# Reading a hemerythrin interface through minibinder mutations

The target is a hemerythrin from the bacterial family Comamonadaceae. The site is a helical surface that mixes hydrophobic and charged side chains, and the binder is a 65-residue miniprotein that meets it with two helices. Every structure and binding effect described here is computed, not measured.

Target sequence: MAHQSLQIIRDEHKTLAAMLRALGRMIDRGPGDEPERYFDVMRATLFYIDEFPERQHHPKESLLLFPQLLRVAPQCQEVLQRLEKDHAGSERAVRELQHLLLGWELVGDSRRQTFEDAARHYLDLYLRHMQLEDAEVLPLAEQVLSDADWRALDAAFATNCDPLSGKYPRDPVYDRLFTRIARDAASH

Starting binder: GLTVAQRARKLLNEMLREIKINGKLVRQGHPAAAFPFRLALRTASQIGERSAEHAKEYEKTKAEN

Modelled complex:
């Protein structure tokens, strides 16, 4: 039986990866003939990436999963430290993207390349971050944590991430955002 | 076309409208409006931060000359 905590983290990685890839497709296509819609969707996408990881996703990893894994498998300390550095820097990076996007929208196309370069760099780093978690951290946790460890994690997830309130990415608001992004990424 | 200041004012007015509309929907029990409500609040705040940043940069340029 798949552990609830592990399934939640994997589902959240899928949602975040889909959003980051959709953002990349939007950047590649550019505003076309609908610049106001482009900026509206891009702002919403960056805001989601800012809010969801910092408020919901990273705490489940940093406060719940990683400490238990480090206890049982201390050899993973270096990879976990790298992942924690990534988490600490991601909020500032995405907030800078939000400001660069406004700079492009308000000042004009002279600011476009500055935004796009920063955004592509951020996308590459964050996708690689999740690939490292998916390839090395989650399989190790599945292998080395006991049934009792998983029961404790599942209970802690219930306490810290109420299934009703912590239903990201299952919140209908985010589903509609995904639909808008997928449509805009495909239409150009 | 519009100046930078005019574009900032236009976008700010759009965000203030979104705050009003979606805030009302949230109070009426429509949780799907919470995300656009928070987004509009964030964007309005960021427009103000960017405007203050531009003013500070202009004053620095004058002082250096």
């Amino acid at each position: 039986m798949a552990h609830q905590s592990l399934q939640i983290i994997r589902d959240e990685h899928k949602t975040l990866a889909a959003m980051l890839r959709a953002l990349g497709r939007m950047i590649d296509r550019g505003p076309g003939d609908e610049p106001e819609r482009y900026f509206d969707v891009m702002r919403a996408t960056l805001f989601y990436i800012d809010e969801f990881p910092e408020r919901q996703h990273h705490p489940k990893e940093s406060l719940l999963l990683f400490p238990q894994l480090l206890r049982v498998a201390p050899q993973c300390q270096e990879v976990l430290q790298r992942l924690e550095k990534d988490h600490a820097g991601s909020e500032r990076a995405v907030r800078e993207l939000q400001h660069l996007l406004l700079g492009w929208e308000l000042v004009g196309d002279s600011r476009r390349q500055t935004f796009e370069d920063a955004a592509r760099h951020y996308l590459d780093l964050y996708l690689r971050h999740m690939q490292l978690e998916d390839a090395e951290v989650l399989p190790l946790a599945e292998q080395v944590l006991s049934d009792a460890d998983w029961r404790a994690l599942d209970a802690a997830f219930a306490t810290n991430c109420d299934p009703l309130s912590g239903k990201y990415p299952r919140d209908p608001v985010y589903d509609r955002l995904f639909t808008r992004i997928a449509r805009d990424a495909a239409s150009h | 076309g519009l100046t930078v200041a005019q574009r900032a004012r236009k976008l700010l007015n759009e965000m203030l409208r979104e705050i009003k509309i979606n805030g009302k929907l949230v109070r009426q029990g429509h949780p799907a409006a919470a995300f656009p409500f928070r987004l509009a609040l964030r964007t309005a705040s960021q427009i103000g931060e960017r405007s203050a940043e531009h003013a500070k940069e202009y004053e620095k340029t004058k002082a250096e000359n």

Each trial makes mutations in the binder and compares the variant with the reference, the best design up to that point.

## 1. Ile47Ala and Glu49Pro

Are Ile47Ala and Glu49Pro worth making?

Prediction: Probably not; binding is expected to fall sharply. In the reference, these helix 2 residues meet the target's Leu102 and His99, respectively. The variant cannot be placed on the target with confidence. Alanine offers less hydrophobic surface and proline disrupts helices, so either could be responsible.

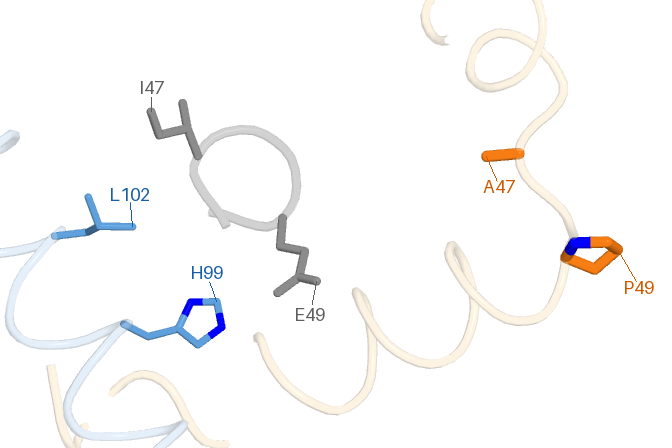
Ile47Ala and Glu49Pro, overlaid on the reference pose near His99 and Leu102, with old side chains gray, new ones orange and target residues blue. Here and below, any dashes link polar atoms that lie close in one sampled model; only those that persist from model to model count as bonds in the text.

## 2. Leu11Trp, Leu39Phe and Arg50Tyr

Does the Leu11Trp, Leu39Phe, Arg50Tyr variant bind less or more avidly than the reference?

Prediction: Much less avidly. On helix 1, Trp11 trades the target's Arg43 and Leu106 for Ala44. On helix 2, Phe39 adds contact with target Arg43, while Tyr50 spreads toward Leu102, Gly103 and Leu106 but loses a hydrogen bond to the His99 backbone. The pose shifts, and binder Lys10 loses its salt bridge to Glu36. Together, the rings may be too bulky.

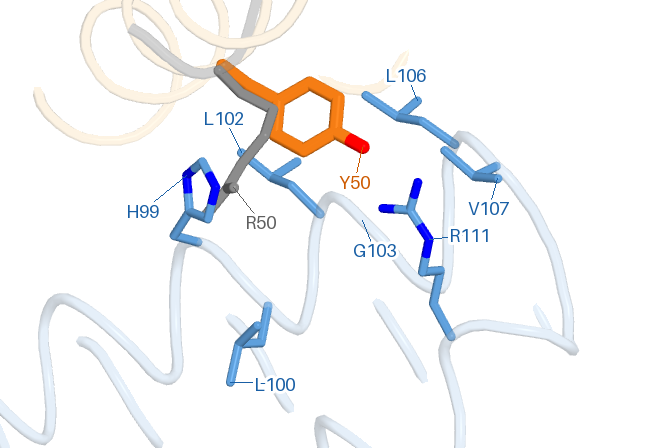
Arg50Tyr beside the target's His99, Leu102, Gly103 and Leu106.

## 3. Lys10Arg and Arg42Thr

Is the Lys10Arg, Arg42Thr variant worse at binding than the reference?

Prediction: Yes, far worse, and no reliable pose emerges. In the reference, Lys10 pairs with target Glu36, while Arg42 lies against Phe47, forms a salt bridge with Asp50 and hydrogen-bonds to Gln98. Arg10 preserves a charge, whereas Thr42 sacrifices both charge and reach, making it the likelier cause.

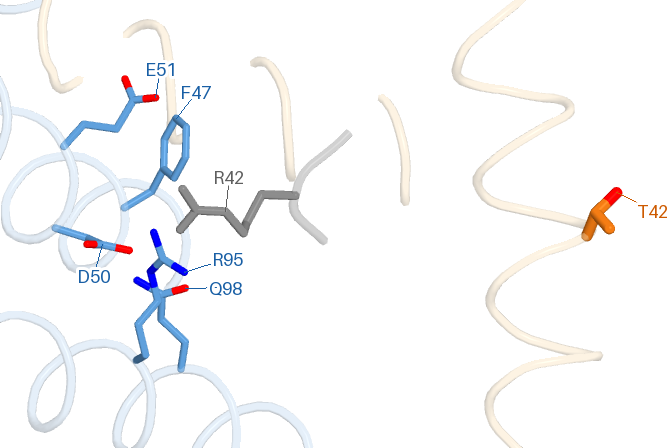
Arg42Thr, overlaid on the reference pose near target Phe47, Asp50 and Gln98.

## 4. Ile47Leu and Tyr58Phe

Are Ile47Leu and Tyr58Phe a gain-of-affinity pair?

Prediction: Yes, affinity improves. Leu47 rests on target Leu102, just as isoleucine does, and position 58, further along helix 2, makes no lasting target contact with either ring. The contacts do not explain the gain. Both mutations carry forward into the new reference.

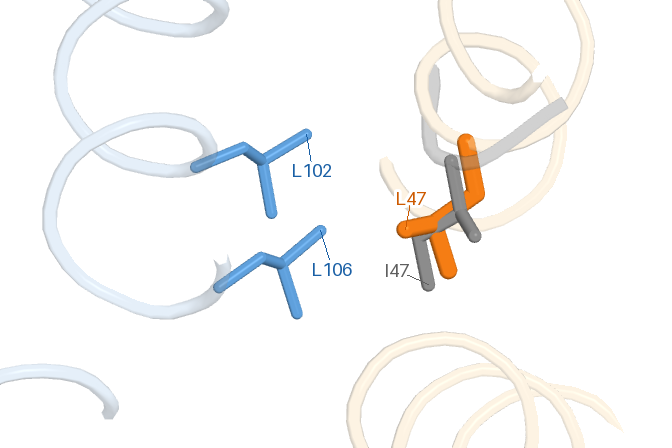
Ile47Leu beside the target's Leu102 and Leu106.

## 5. Glu14Arg, Ala32Lys and Gln46Met

Do Glu14Arg, Ala32Lys and Gln46Met give better affinity than the reference has?

Prediction: Yes, better affinity. On helix 1, Glu14 has no steady partner, but Arg14 forms salt bridges with target Glu36 and Asp40, despite nearby Arg43. Binder Lys10 loses its own bridge to Glu36. Met46 gives up a hydrogen bond to target Gln98 and nestles against Gln98, His99 and Leu102, while position 32 still only grazes the target.

Better charge pairing and added hydrophobic contact are both plausible explanations. All three mutations join the reference.

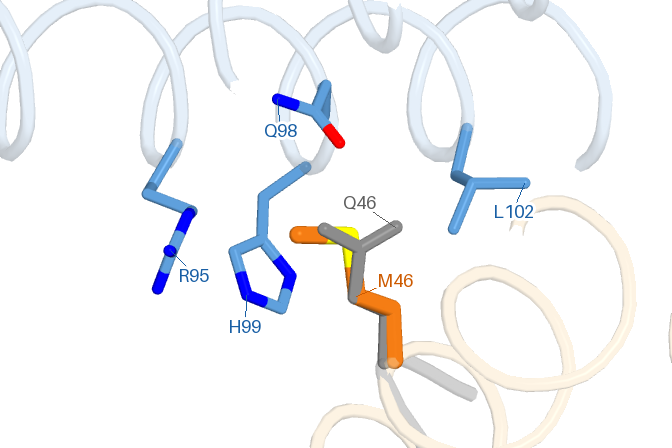
Gln46Met among the target's Gln98, His99 and Leu102.

## 6. Gly23Ala and Val26Ile

Is it worth adding Gly23Ala and Val26Ile?

Prediction: Not for binding; no real change is expected. These helix 1 positions have no consistent target contact before or after, which probably explains why extra carbon brings nothing. The reference stays.

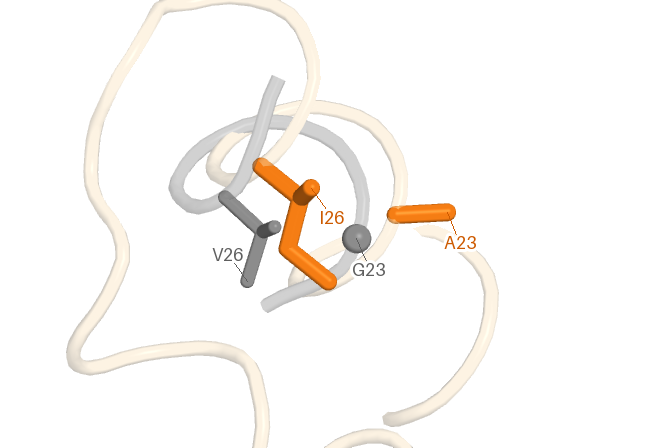
Gly23Ala and Val26Ile, with no target residue close enough to draw.

## 7. Val4Arg, Arg38Asn and Met46Asp

Does the Val4Arg, Arg38Asn, Met46Asp variant bind less or more avidly?

Prediction: Less avidly. Arg4 keeps valine's contacts with target Leu106 and Val107, but Asn38 loses the salt bridge to Glu51. Asp46 gains one with target Arg95, though it puts a charge beside hydrophobic Leu102, and binder Glu49 lets go of His99. The new ion pair apparently cannot cover these costs.

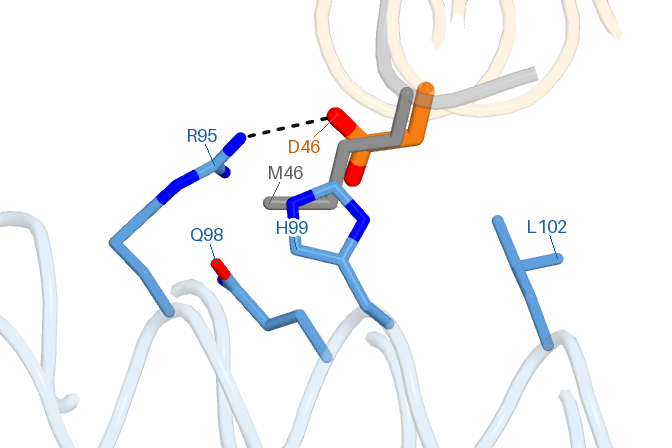
Met46Asp near the target's Arg95, Gln98, His99 and Leu102.

## 8. Phe35Leu, Leu39Phe and Arg42Tyr

Do Phe35Leu, Leu39Phe and Arg42Tyr leave the binder worse at binding?

Prediction: Yes, much worse. Phe35, on helix 2, sits among the target's Ala44, Phe47, Tyr48, Val173, Tyr174 and Leu177; the smaller leucine loses Ala44, Tyr48 and Leu177. Phe39 finds no new partners. Tyr42 hydrogen-bonds to target Arg95 and Gln98 but gives up the Asp50 salt bridge. Poorer filling and lost charge pairing may both contribute.

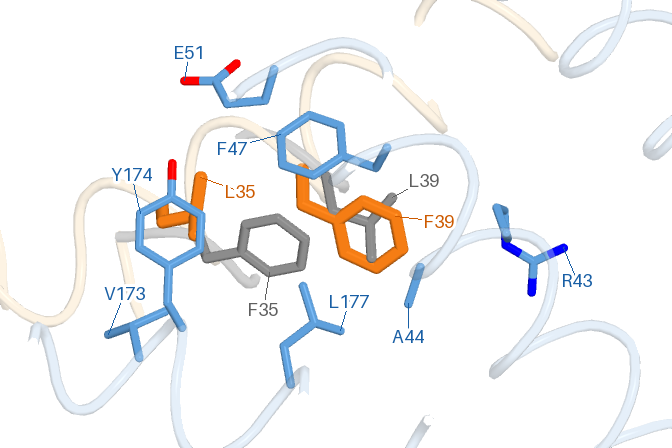
Phe35Leu and Leu39Phe near the target's Ala44, Phe47, Val173 and Leu177.

## 9. His30Asn and Pro31Glu

Do His30Asn and Pro31Glu bring a gain in affinity?

Prediction: No, affinity is essentially unchanged. Loop position 30 has no stable target contact either way, and Glu31, at the start of helix 2, loses only proline's light touch on target Val173. Binder Phe35 slips off Leu177, with little apparent cost. The reference stays.

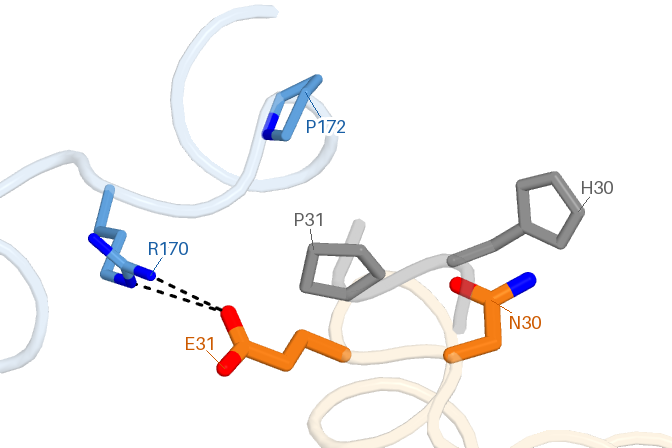
His30Asn and Pro31Glu near the target's Arg170 and Pro172.

## 10. Lys32Ala, Leu47Ile and Ala55Lys

Do Lys32Ala, Leu47Ile and Ala55Lys give better affinity than the reference has?

Prediction: No, about equal affinity. Ala32 loses a faint contact with the target, Ile47 still meets Leu102, and position 55 on helix 2 remains unengaged. None is kept. Undoing two earlier mutations at little cost suggests that neither Lys32 nor Leu47 is essential.

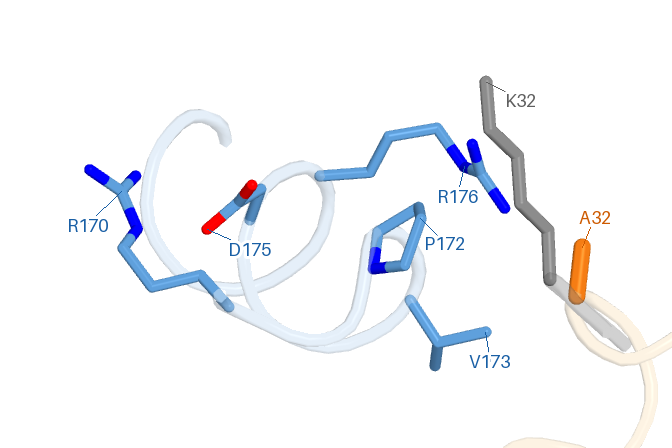
Lys32Ala near the target's Pro172, Val173 and Arg176.

## 11. Ala8Arg, Lys32Arg and Ala34Thr

Would Ala8Arg, Lys32Arg and Ala34Thr be worthwhile?

Prediction: Not for binding, which should stay about the same. Arg8 on helix 1 leans on target Leu106 as alanine does. Arg32 approaches the like-charged Arg176, and Thr34 loses a marginal contact with Val173. Binder Arg50 leaves Leu102 and pairs with Glu96. These positions seem tolerant, and the reference stays.

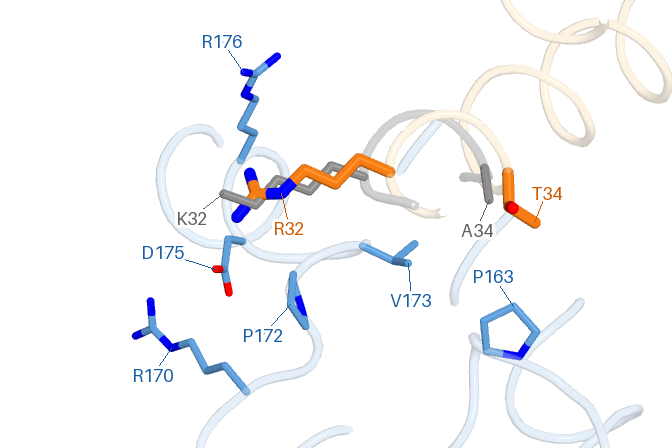
Lys32Arg and Ala34Thr near the target's Pro172, Val173 and Arg176.

## 12. Asn22Ile and Glu49Asp

With Asn22Ile and Glu49Asp, does the binder hold on less or more avidly?

Prediction: Less avidly. Position 22 on helix 1 has no steady target partner in either form. Asp49 keeps the charge but loses glutamate's packing and hydrogen bond with target His99, probably because it is shorter. The pose shifts, and binder Phe35 loses Val173 and Leu177. An indirect effect of Ile22 remains possible.

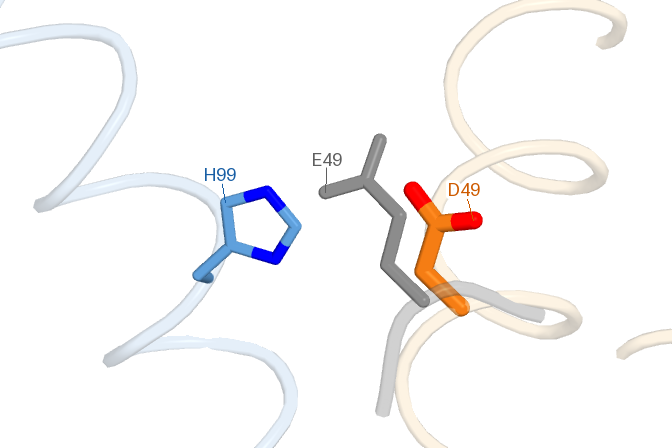
Glu49Asp beside the target's His99.

## 13. Phe35Leu, Arg42Lys and Glu49Tyr

Is the Phe35Leu, Arg42Lys, Glu49Tyr variant a worse binder than the reference?

Prediction: Yes, worse. Lys42 preserves arginine's links to target Asp50 and Gln98. However, Leu35 again misses Ala44 and Tyr48, and Tyr49 fails to engage His99. Those losses are the likelier causes, though the trial cannot separate them.

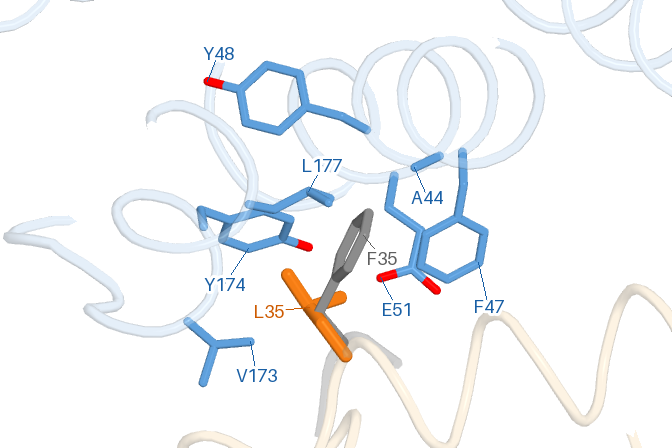
Phe35Leu among the target's Ala44, Phe47, Tyr48, Val173, Tyr174 and Leu177.

## 14. Arg14Lys, Phe35Glu and Arg50Lys

Are Arg14Lys, Phe35Glu and Arg50Lys a gain-of-affinity combination?

Prediction: No, they greatly reduce affinity. Lys14 keeps target Asp40 but loses Glu36, and Lys50 moves from Leu102 to His99. Glu35 retains only Phe47 and Val173. Placing a carboxylate in this hydrophobic pocket is plausibly the largest cost.

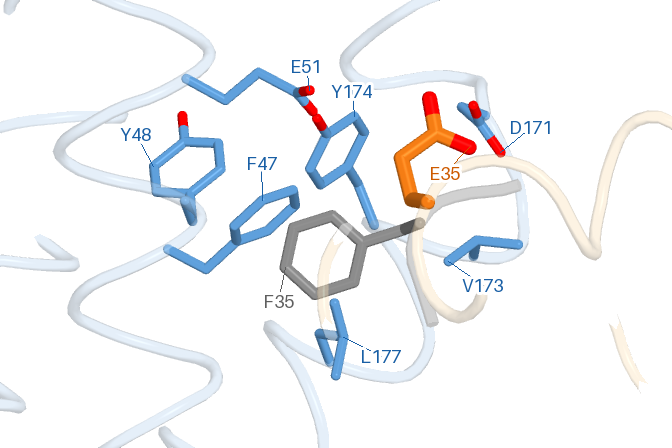
Phe35Glu near the target's Phe47, Tyr48, Val173, Tyr174 and Leu177.

## 15. Asn22Ser and Phe35Tyr

Do Asn22Ser and Phe35Tyr give better affinity than the reference has?

Prediction: No, far poorer affinity, with no trustworthy pose. Asn22 has no lasting target contact in the reference, so suspicion falls on Tyr35. Its added hydroxyl may lack room or a hydrogen-bond partner in the pocket, although Ser22 cannot be ruled out.

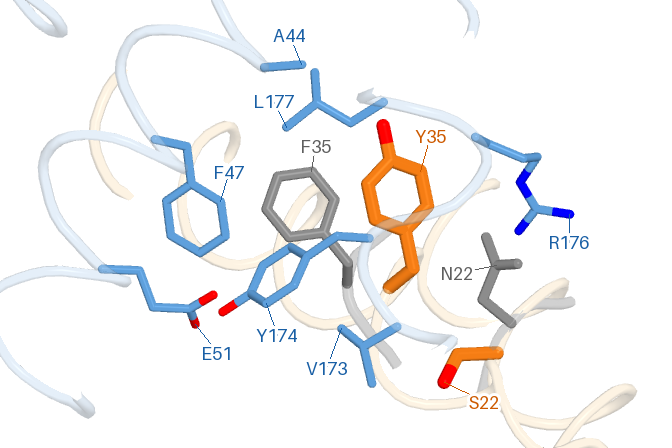
Phe35Tyr and Asn22Ser, overlaid on the reference pose near target Ala44, Phe47, Val173 and Leu177.

## What this target wants

The best design comes from trial 5 and carries Glu14Arg, Ala32Lys, Gln46Met, Ile47Leu and Tyr58Phe. It is predicted to bind better than the starting design, with a confidently modelled interface.

Final binder: GLTVAQRARKLLNRMLREIKINGKLVRQGHPKAAFPFRLALRTASMLGERSAEHAKEFEKTKAEN

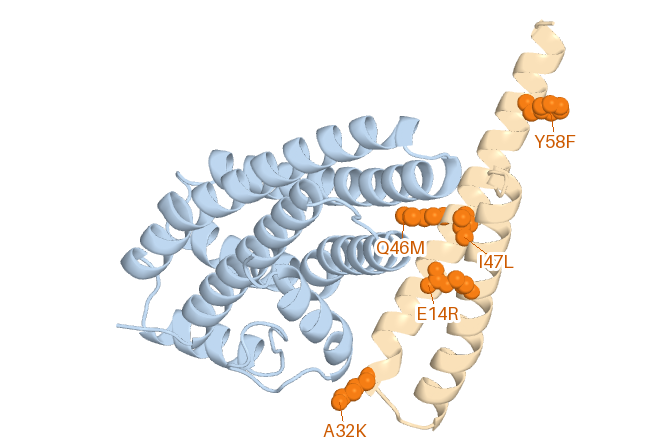
The final complex, with the target pale blue, the binder pale orange and side chains that differ from the start as orange spheres.

Because mutations come in groups, individual preferences are inferences. The predictions favor phenylalanine at binder position 35, filling the pocket around target Phe47, Tyr48 and Tyr174; every variant with a smaller, charged or hydroxyl-bearing replacement fares worse. They also favor leucine at 11 and 39, methionine at 46, and leucine or isoleucine at 47 against target Leu102.

Around this core, the predictions favor long charged side chains on the binder: Arg14 for the target's Glu36 and Asp40, Arg38 for Glu51, Arg42 for Asp50 and Gln98, and Glu49 for His99. They argue against shortening these, adding bulky rings at 11 or 39, or putting proline within helix 2, while changes at the interface's fringe make little computed difference.